Residue Replacements in a Nanobody Directed at a Fungal Pop8-like Protein

The target was a protein from the mushroom family Agaricaceae that contains a domain resembling Pop8, a subunit of ribonucleases P and MRP. The sequence used may represent just one domain of it.

Target sequence: MYHYLRLRMFPPNKEALAVRKSISNALLQASGLSAERIFIDMLAIAGSGEECVLRVRSEDAPMVSTALISWEDGGKFSLVKESPFLPSLLAEPFLSGN

Starting nanobody: QVQLQESGGGLVQAGGSLRLSCAASGRTFNIAYVGWFRKAPGKEREFVAAIDWSSGSIYYADSVKGRFAFSRDNAKNTVYLQMNSLKPEDTAVYYCVALELVPISPRFPLLIVYWGQGTQVTVSS

The predicted pose of the binder on its target:
């Protein structure tokens, strides 16, 4: 079972690898070696770089959201919305496809 | 890759019913969700209802739950939205939407959103 996190990023960041690095570092800071067991899929970064959408296992969602919200080195995350159902989470930045 | 064609919109009085259809064509690999969004005047597009394609689980926005019924016909690659007990606030352009998750990297699957052209639903008081 999956859970989806829509996060705001301050400052905005369009660089997928940089965002992934920040996520990995936040998890390592919060959980140490236990972070190796946490799978995080980054599904989208909004064109503005202001938001991203992550997919995690449902059991990991509380810890992942807490770790990211607590992270302040090089940027800041805040939780916009979470849901077990991806379509209900999406807004215009993620709907501007073809 | 994926093309979506909506039909079934129109003008109806409050309390009435309409049935929307969306036929999908093209490549449907990696499609994770299919559903409906709507755009009312002066509002951003919002989620209405969708199905998780693999599990068959159907989800509704709170504003339509109990009044709208989502279904699919796998043989025809078509999904439907039965809209009952329609209200003036349901007036919007309704879009069929498909969400694809393309596994182009291990931890960054590419999310692609496909849109139909939209079909107008107008509910008069």
């Amino acid at each position: 079972m999956y859970h989806y996190l829509r996060l705001r990023m301050f400052p905005p960041n369009k660089e997928a690898l940089a965002v992934r690095k920040s996520i990995s570092n936040a998890l390592l800071q919060a959980s140490g070696l236990s972070a190796e067991r946490i799978f995080i899929d980054m599904l989208a970064i909004a064109g503005s770089g202001e938001e991203c959408v992550l997919r995690v296992r449902s059991e990991d969602a509380p810890m992942v959201s807490t770790a990211l919200i607590s992270w302040e080195d090089g940027g800041k995350f805040s939780l916009v919305k979470e849901s077990p159902f991806l379509p209900s989470l999406l807004a215009e930045p993620f709907l501007s496809g073809n | 890759q994926v093309q979506l064609q909506e039909s079934g919109g129109g003008l109806v009085q409050a309390g009435g019913s309409l049935r929307l259809s969306c036929a999908a064509s093209g490549r449907t690999f990696n499609i994770a969700y299919v559903g409906w969004f709507r755009k009312a005047p002066g509002k951003e597009r919002e989620f209405v209802a969708a199905i998780d394609w693999s599990s068959g689980s159907i989800y509704y926005a709170d504003s339509v739950k109990g009044r709208f019924a989502f279904s699919r016909d796998n043989a025809k690659n078509t999904v439907y939205l039965q809209m009952n007990s329609l209200k003036p606030e349901d007036t919007a352009v309704y879009y069929c939407v498909a969400l694809e998750l393309v596994p182009i990297s291990p931890r960054f699957p590419l999310l692609i959103v496909y849109w139909g052209q939209g079909t107008q639903v107008t509910v008069s008081s």

The target's site had two main parts. One was a largely nonpolar stretch comprising Phe85, Leu86, Pro87, Leu90 and Leu95, with Tyr4 and Glu92 nearby. The other was the strand from Asp41 to Leu43, neighbored by Arg20 and Arg55. Residues are numbered sequentially along each chain, not by an antibody scheme.

All structures and binding effects described here were computed; none was measured. Each step made one or more replacements in the nanobody and compared the variant with the parent, the best design up to that point.

Step 1. Y33T/F108D altered two binding loops. In CDR1, Tyr33 had hydrogen-bonded to the target's Tyr4 and rested against Phe85, Leu86 and Pro87; in CDR3, Phe108 had touched the target's Met42. The variant was a much poorer predicted binder, and the parent was retained. Asp108 formed a salt bridge with the target's Arg20 and a hydrogen bond to the Met42 backbone, but Thr33 reached only Phe85 and Pro87. The new polar contacts may have failed to compensate for the lost ring at 33.

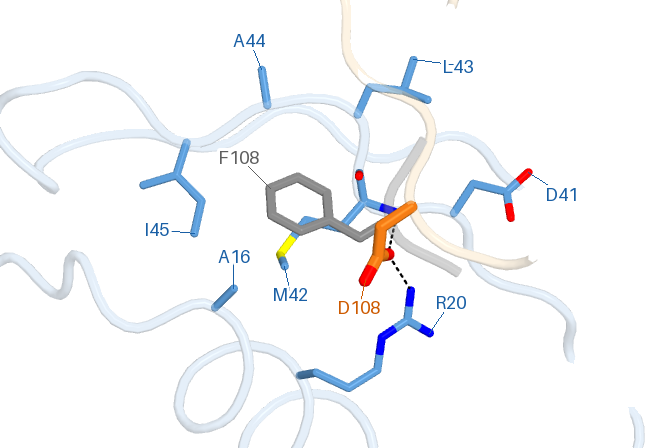
F108D near the target's Arg20 and Met42, with the old side chain gray, the new one orange and target residues blue. Here and below, any dashes link polar atoms that lie close in one sampled model; only those that persist from model to model count as bonds in the text.

Step 2. F108N exchanged the ring lying against the target's Met42 for a small amide. Predicted binding was essentially unchanged, and the parent stayed. Asn108 only grazed the target's Arg20 and Met42, which suggested that the phenyl ring had contributed little.

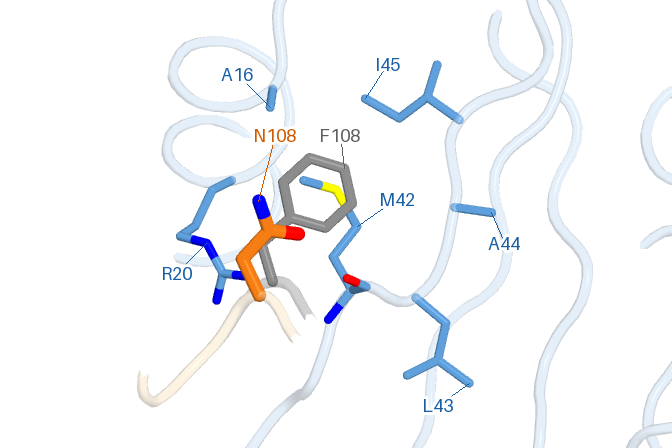
F108N beside the target's Arg20 and Met42.

Step 3. Y33A/L101Q removed the ring that met the target's Tyr4 and residues 85 to 87, and made polar a CDR3 leucine that touched the target's Leu43. The variant was far inferior by the score and was dropped. No reliable binding arrangement emerged. Both replacements reduced nonpolar surface, so either could have been responsible.

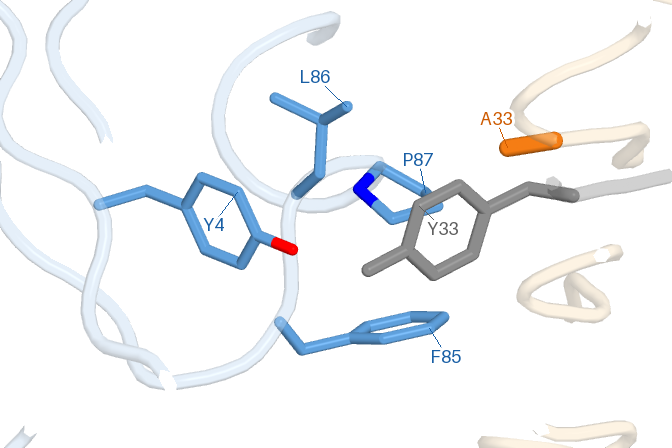
Y33A with the target's Tyr4, Phe85, Leu86 and Pro87.

Step 4. L99Y enlarged a CDR3 residue that nestled against the target's Leu86, Pro87 and Leu90. This was predicted to weaken binding greatly, and it was not kept. The complex could not be modelled with confidence. The space probably suited the shape of leucine, and not a long, rigid ring ending in a hydroxyl.

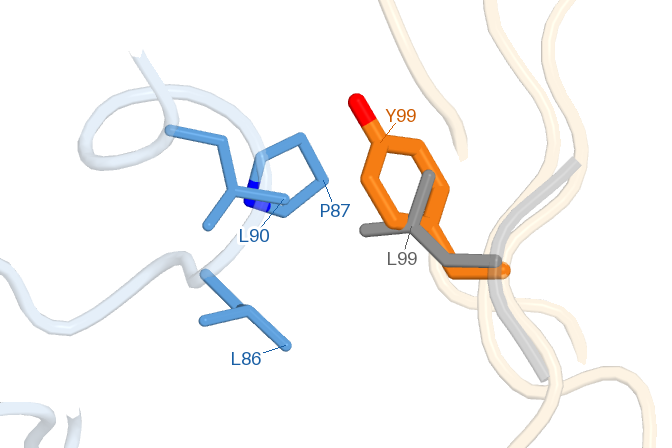
L99Y among the target's Leu86, Pro87 and Leu90.

Step 5. L111D put a carboxylate in CDR3, where leucine had contacted the target's Leu90 and shared a backbone hydrogen bond with Leu43. The result was a much poorer predicted binder, so the parent stood. The variant's placement was uncertain. Burying a charge among leucines costs hydration without supplying a partner, a likely source of the loss.

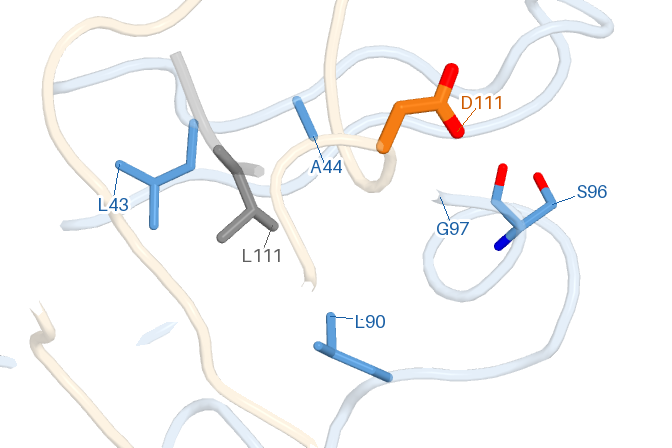
L111D, overlaid on the parent's pose, near the target's Leu43 and Leu90.

Step 6. Y33V/L99I/Y114R changed the two residues that shared the target's Leu86 and Pro87, along with Tyr114 of CDR3, which had no consistent target contact. By the score, the variant fell far below the parent and was discarded. It gave no dependable complex. Valine and isoleucine are both nonpolar, hinting that shape mattered here too, although the three effects could not be separated.

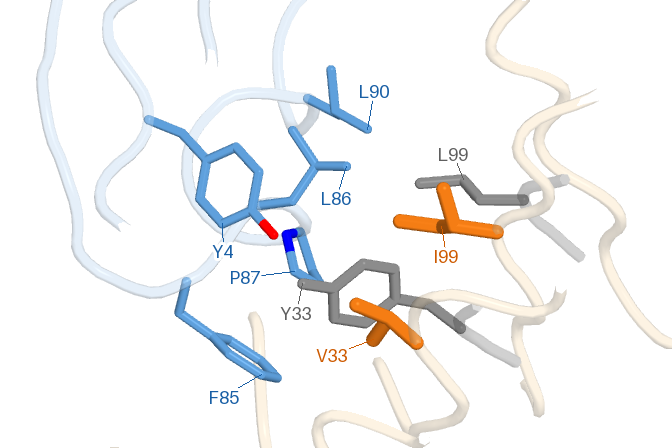
Y33V and L99I facing the target's Tyr4, Phe85, Leu86, Pro87 and Leu90.

Step 7. A50L/Y59M acted on CDR2, where Ala50 lay against the target's Phe85 and Pro87, and Tyr59 against Phe85. Predicted binding weakened sharply, and the pair was rejected. No convincing pose was found. Leucine may have crowded a space that fitted a methyl group, or methionine may have substituted poorly for a flat ring.

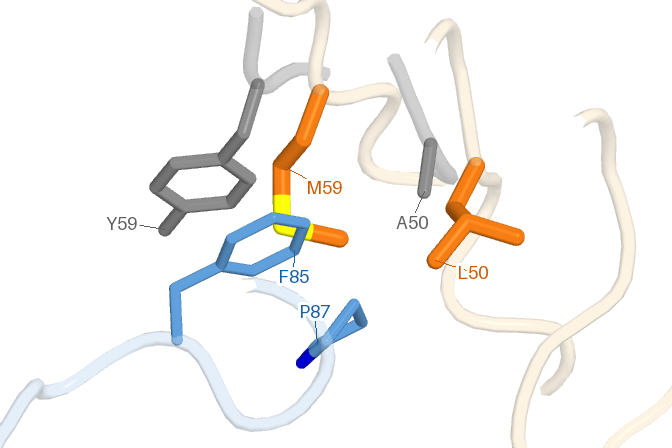
A50L and Y59M beside the target's Phe85 and Pro87.

Step 8. F108I/P109I replaced adjacent CDR3 residues, of which Phe108 had touched the target's Met42, and Pro109 its Asp41 and Leu43. The variant was superior by the score and became the parent. Ile108 only brushed Met42, while Ile109 kept the proline's contacts and added a backbone hydrogen bond with Met42. Proline lacks an amide hydrogen, so its removal may have helped the loop pair with the strand, though neither replacement was tested alone. Meanwhile, the nanobody's Leu101 switched from the target's Leu43 to Leu86, and Leu111 lost its backbone bond to Leu43.

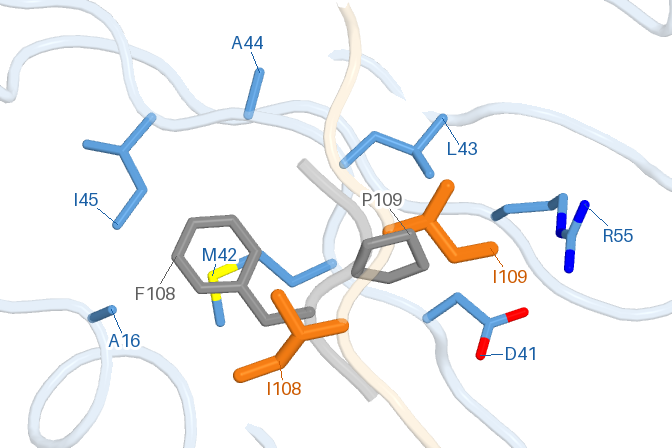
F108I and P109I along the target's Asp41, Met42 and Leu43.

Step 9. Y59R/L111R placed arginines where tyrosine had met the target's Phe85 and leucine its Leu90. The variant was a far poorer predicted binder and was set aside. Its position on the target was unresolved. Both charges had been put at nonpolar contacts, and the one at 111 may have incurred the same penalty as aspartate in step 5.

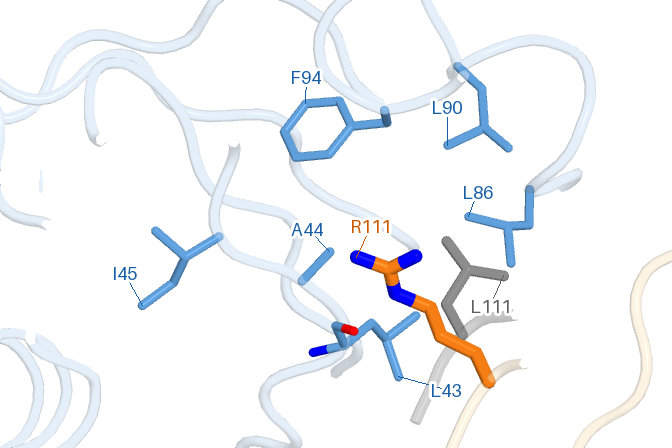
L111R, overlaid on the parent's pose, near the target's Leu43, Leu86 and Leu90.

Step 10. A50V/D52H/R107Q involved Ala50, against the target's Phe85 and Pro87; Asp52 of CDR2, at the fringe of Phe85; and Arg107 of CDR3. The arginine had a salt bridge to the target's Asp41, a backbone bond with Met42, and contacts with Phe39 and the like-charged Arg20. The combination was predicted to weaken binding severely and was not adopted. Val50 kept both contacts, His52 made no lasting ones, and Gln107 merely skimmed the target. Losing the arginine's bonds was a plausible cause, but contacts also shifted at the nanobody's Tyr33, Phe37 and Arg45, perhaps because valine needed more room.

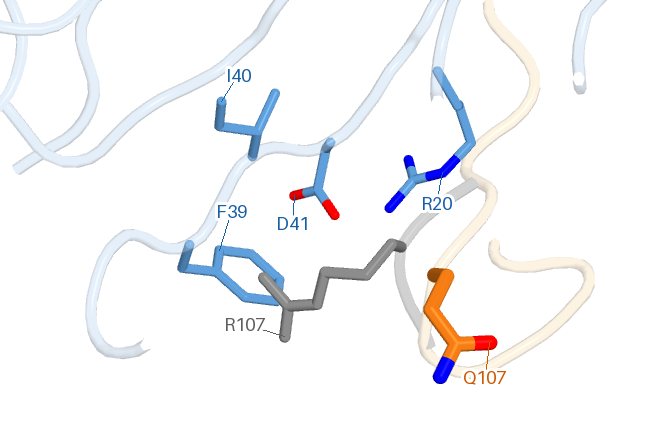
R107Q near the target's Arg20, Phe39 and Asp41.

Step 11. L99T/R107F shortened the leucine that met the target's Leu86, Pro87 and Leu90, and removed the arginine paired with its Asp41. The variant proved far inferior by the score, leaving the parent in place. Thr99 scarcely reached Leu90, and the nanobody's Leu111 lost that contact too. Phe107 touched the target's Arg20 and kept the backbone bond with Met42, but could form no salt bridge. Either the thinner nonpolar contact or the missing charge could have contributed.

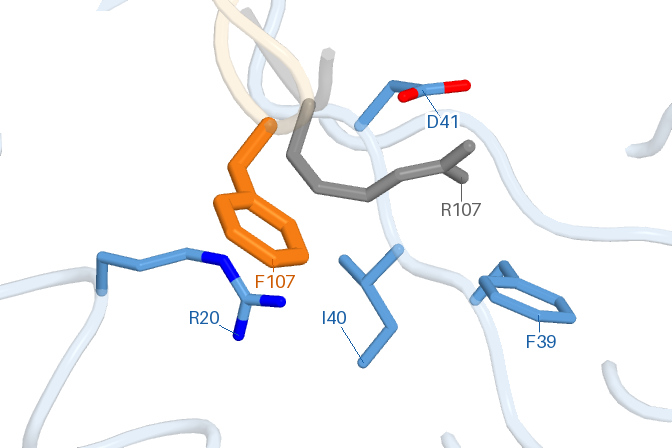
R107F near the target's Arg20, Phe39 and Asp41.

Step 12. L111M substituted a flexible, unbranched side chain for the leucine touching the target's Leu90. The variant was about equal by the score and was not carried forward. Met111 contacted both Leu86 and Leu90 of the target. The position apparently accepted another nonpolar residue of similar size, but the extra contact brought no clear benefit.

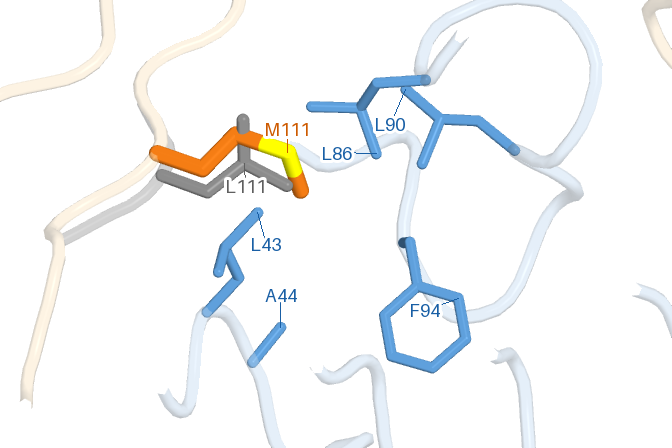
L111M among the target's Leu43, Leu86 and Leu90.

Step 13. A50S/Y59W/L111I changed Ala50 and Tyr59, which both met the target's Phe85, and Leu111, which met its Leu90. Predicted binding hardly moved, and the parent remained. Ser50 still touched the target's Phe85 and Pro87, Trp59 spanned Pro84 and Phe85, and Ile111 lay against Leu43 and Leu86. The set was probably tolerated because each position kept its character: small, aromatic and aliphatic, respectively.

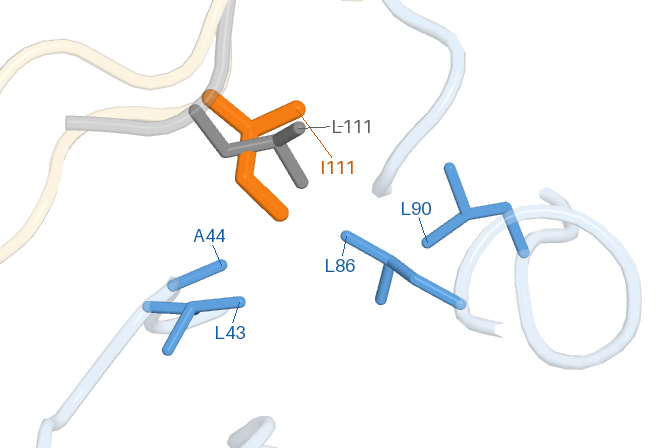
L111I among the target's Leu43, Leu86 and Leu90.

Step 14. I109H introduced an imidazole ring where isoleucine had touched the target's Asp41 and Leu43 and made a backbone bond with Met42. It was predicted to strengthen binding, and the variant became the parent. His109 preserved all these contacts. Around it, the nanobody's Leu101 regained the target's Leu43, Leu111 recovered its backbone bond to Leu43, and Ile108 reached Ala16. A polar ring may have suited the neighborhood of Asp41 and allowed CDR3 to settle better along the strand.

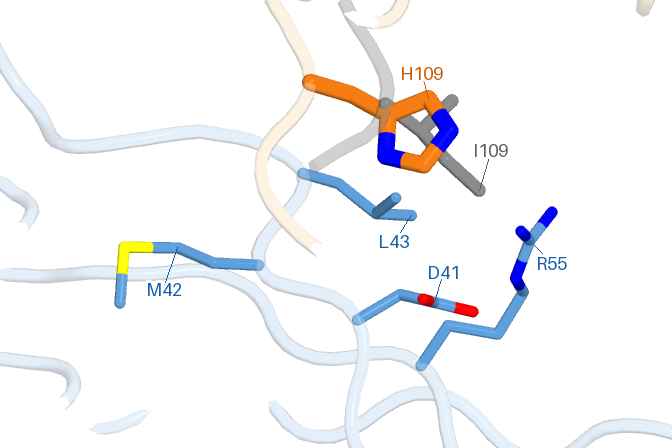
I109H beside the target's Asp41, Met42, Leu43 and Arg55.

Step 15. Y33K placed a flexible, charged chain where tyrosine had bonded to the target's Tyr4 and covered Phe85, Leu86 and Pro87. The variant was a much poorer predicted binder and was abandoned. Lys33 retained only Phe85 and Pro87, as threonine had. CDR3 gained some contacts but lost others, including the salt bridge from Arg107 to the target's Asp41. This single replacement suggested that the tyrosine mattered, through its ring, its hydroxyl or both.

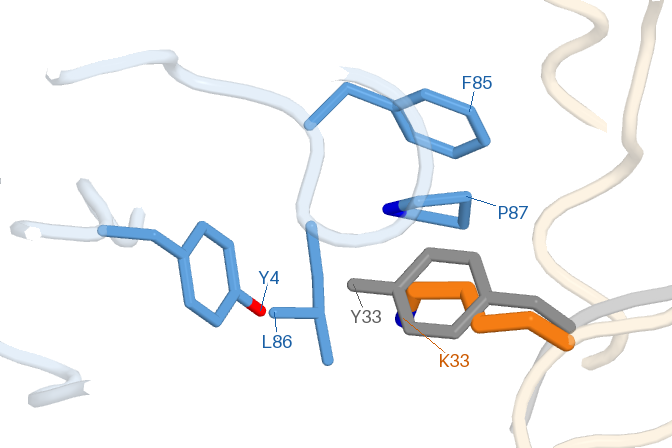
Y33K with the target's Tyr4, Phe85, Leu86 and Pro87.

Step 16. Y33F/Y59H/I108N removed the hydroxyl bonded to the target's Tyr4, put a smaller ring beside its Phe85, and replaced an isoleucine touching its Ala16 and Arg20. The variant was a better predicted binder and took over as parent. Phe33 contacted all four of the tyrosine's partners, implying that the ring mattered more than the hydroxyl. His59 stayed against Phe85, and Asn108 hydrogen-bonded to Arg20. The nanobody's His109 gained hydrogen bonds to the target's Asp41, while Arg107 no longer lay near the like-charged Arg20. Better polar pairing may explain the gain, but no single replacement could be credited; asparagine at 108 had been neutral in step 2.

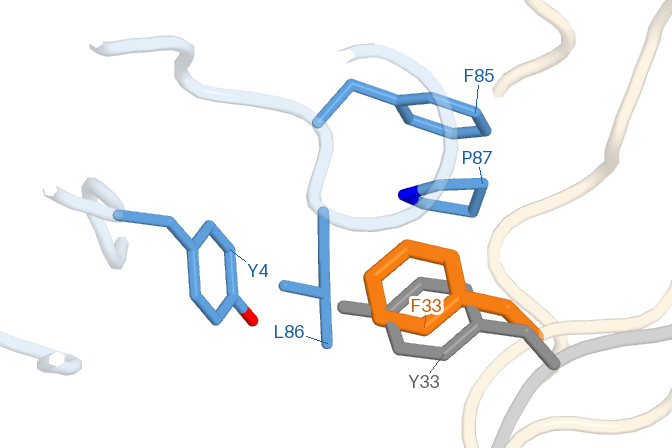
Y33F with the target's Tyr4, Phe85, Leu86 and Pro87.

Step 17. V113I added a carbon to a CDR3 residue in marginal contact with the target's Phe94. The score showed no real difference, so the parent was kept. Ile113 made only glancing contacts with the target's Leu90, Phe94, Leu95 and Asn98, and the nanobody's Trp115 lost a hydrogen bond to the Leu95 backbone. The position appeared too peripheral for so small a change to matter.

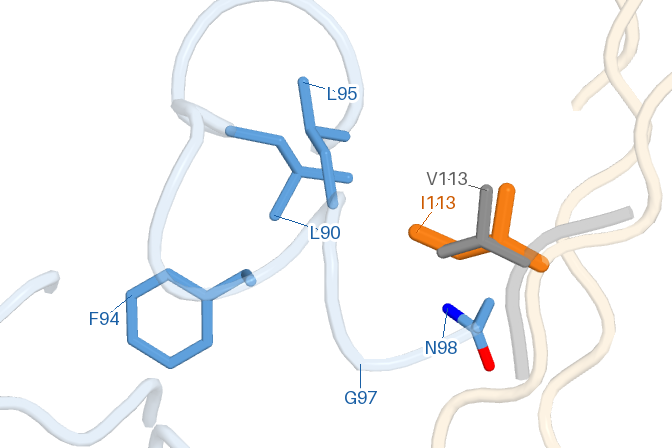
V113I near the target's Leu90, Phe94, Leu95 and Asn98.

Step 18. F33L/L111W removed the ring facing the target's Tyr4 and residues 85 to 87, and enlarged the leucine touching its Leu43 and Leu90. The pair was predicted to weaken binding greatly and was declined. No trustworthy complex was obtained. Leucine may have covered too little at 33, and tryptophan may have overfilled a space suited to medium-sized side chains.

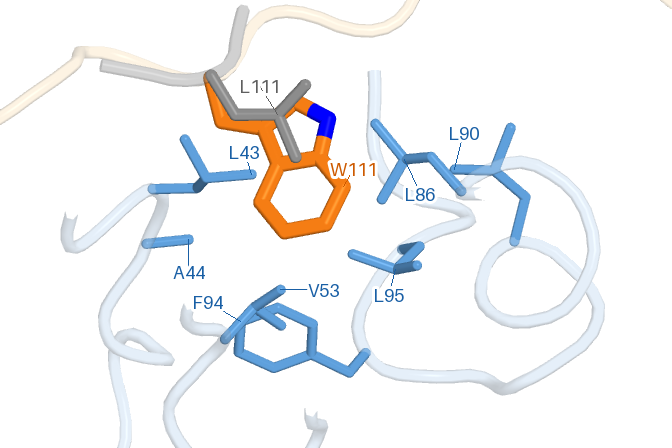
L111W among the target's Leu43, Leu86, Leu90 and Phe94.

Step 19. N108Y exchanged the amide bonded to the target's Arg20 for a large ring. The variant was far inferior by the score, and the parent was retained. Tyr108 touched the target's Met42 and made a backbone hydrogen bond to Asp41, but the Arg20 bond disappeared, as did that from the nanobody's Trp115 to the target's Leu95. Since phenylalanine and asparagine had been interchangeable in step 2, the preference probably depended on the remodelled loop. The contacts did not fully explain so large a loss.

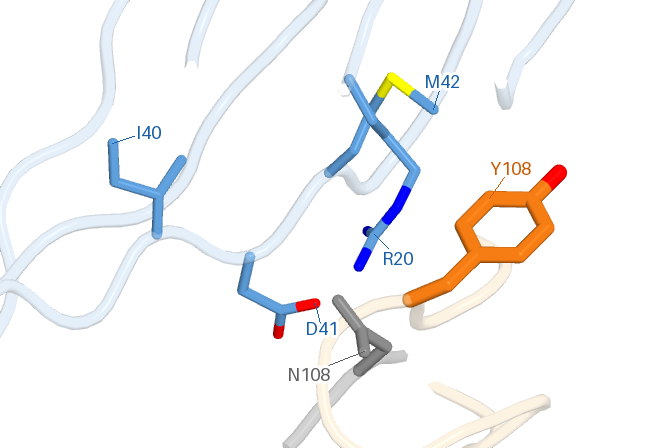
N108Y near the target's Arg20, Asp41 and Met42.

The best design was therefore that of step 16, which differed from the start by Y33F/Y59H/F108N/P109H. It was a far better predicted binder than the starting nanobody, and its interface was modelled with confidence.

Final nanobody: QVQLQESGGGLVQAGGSLRLSCAASGRTFNIAFVGWFRKAPGKEREFVAAIDWSSGSIHYADSVKGRFAFSRDNAKNTVYLQMNSLKPEDTAVYYCVALELVPISPRNHLLIVYWGQGTQVTVSS

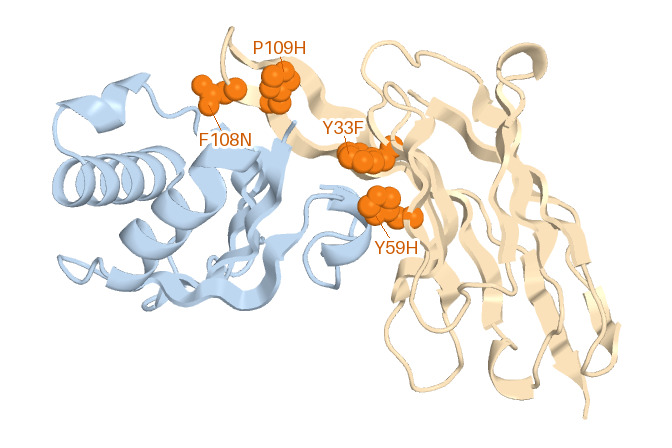
The final complex, with the target pale blue, the nanobody pale orange and side chains differing from the start shown as orange spheres.

Against the target's nonpolar stretch, the predictions favored an aromatic ring at nanobody position 33, leucine at 99, and a medium-sized nonpolar residue at 111, whether leucine, methionine or isoleucine. Beside the target's Phe85, they favored a small residue at 50 and a ring at 59, although these were tested only in combinations. The nanobody's framework supplied further contacts that were never varied: Phe47 with the target's Phe85 and Pro87, Phe37 and Trp115 with Leu95, and Arg45 in a salt bridge with Glu92.

Along the target's strand, the predictions favored backbone pairing and compact polar side chains. In the final model, the nanobody's His109 hydrogen-bonded to the target's Asp41 and Arg55, Asn108 to Arg20, and the Leu111 backbone to Leu43. Both variants lacking Arg107 fared badly, but they carried other replacements, and this arginine was not among the final contacts, so its role remained uncertain.

The clearest predicted liabilities were lysine at 33, tyrosine at 99, aspartate at 111 and, in the final loop, tyrosine at 108. More broadly, the predictions favored keeping the ring at 33 and avoiding charge or added bulk at 99 and 111, while reserving new hydrogen-bonding groups for the region around the target's Arg20, Asp41 and Arg55.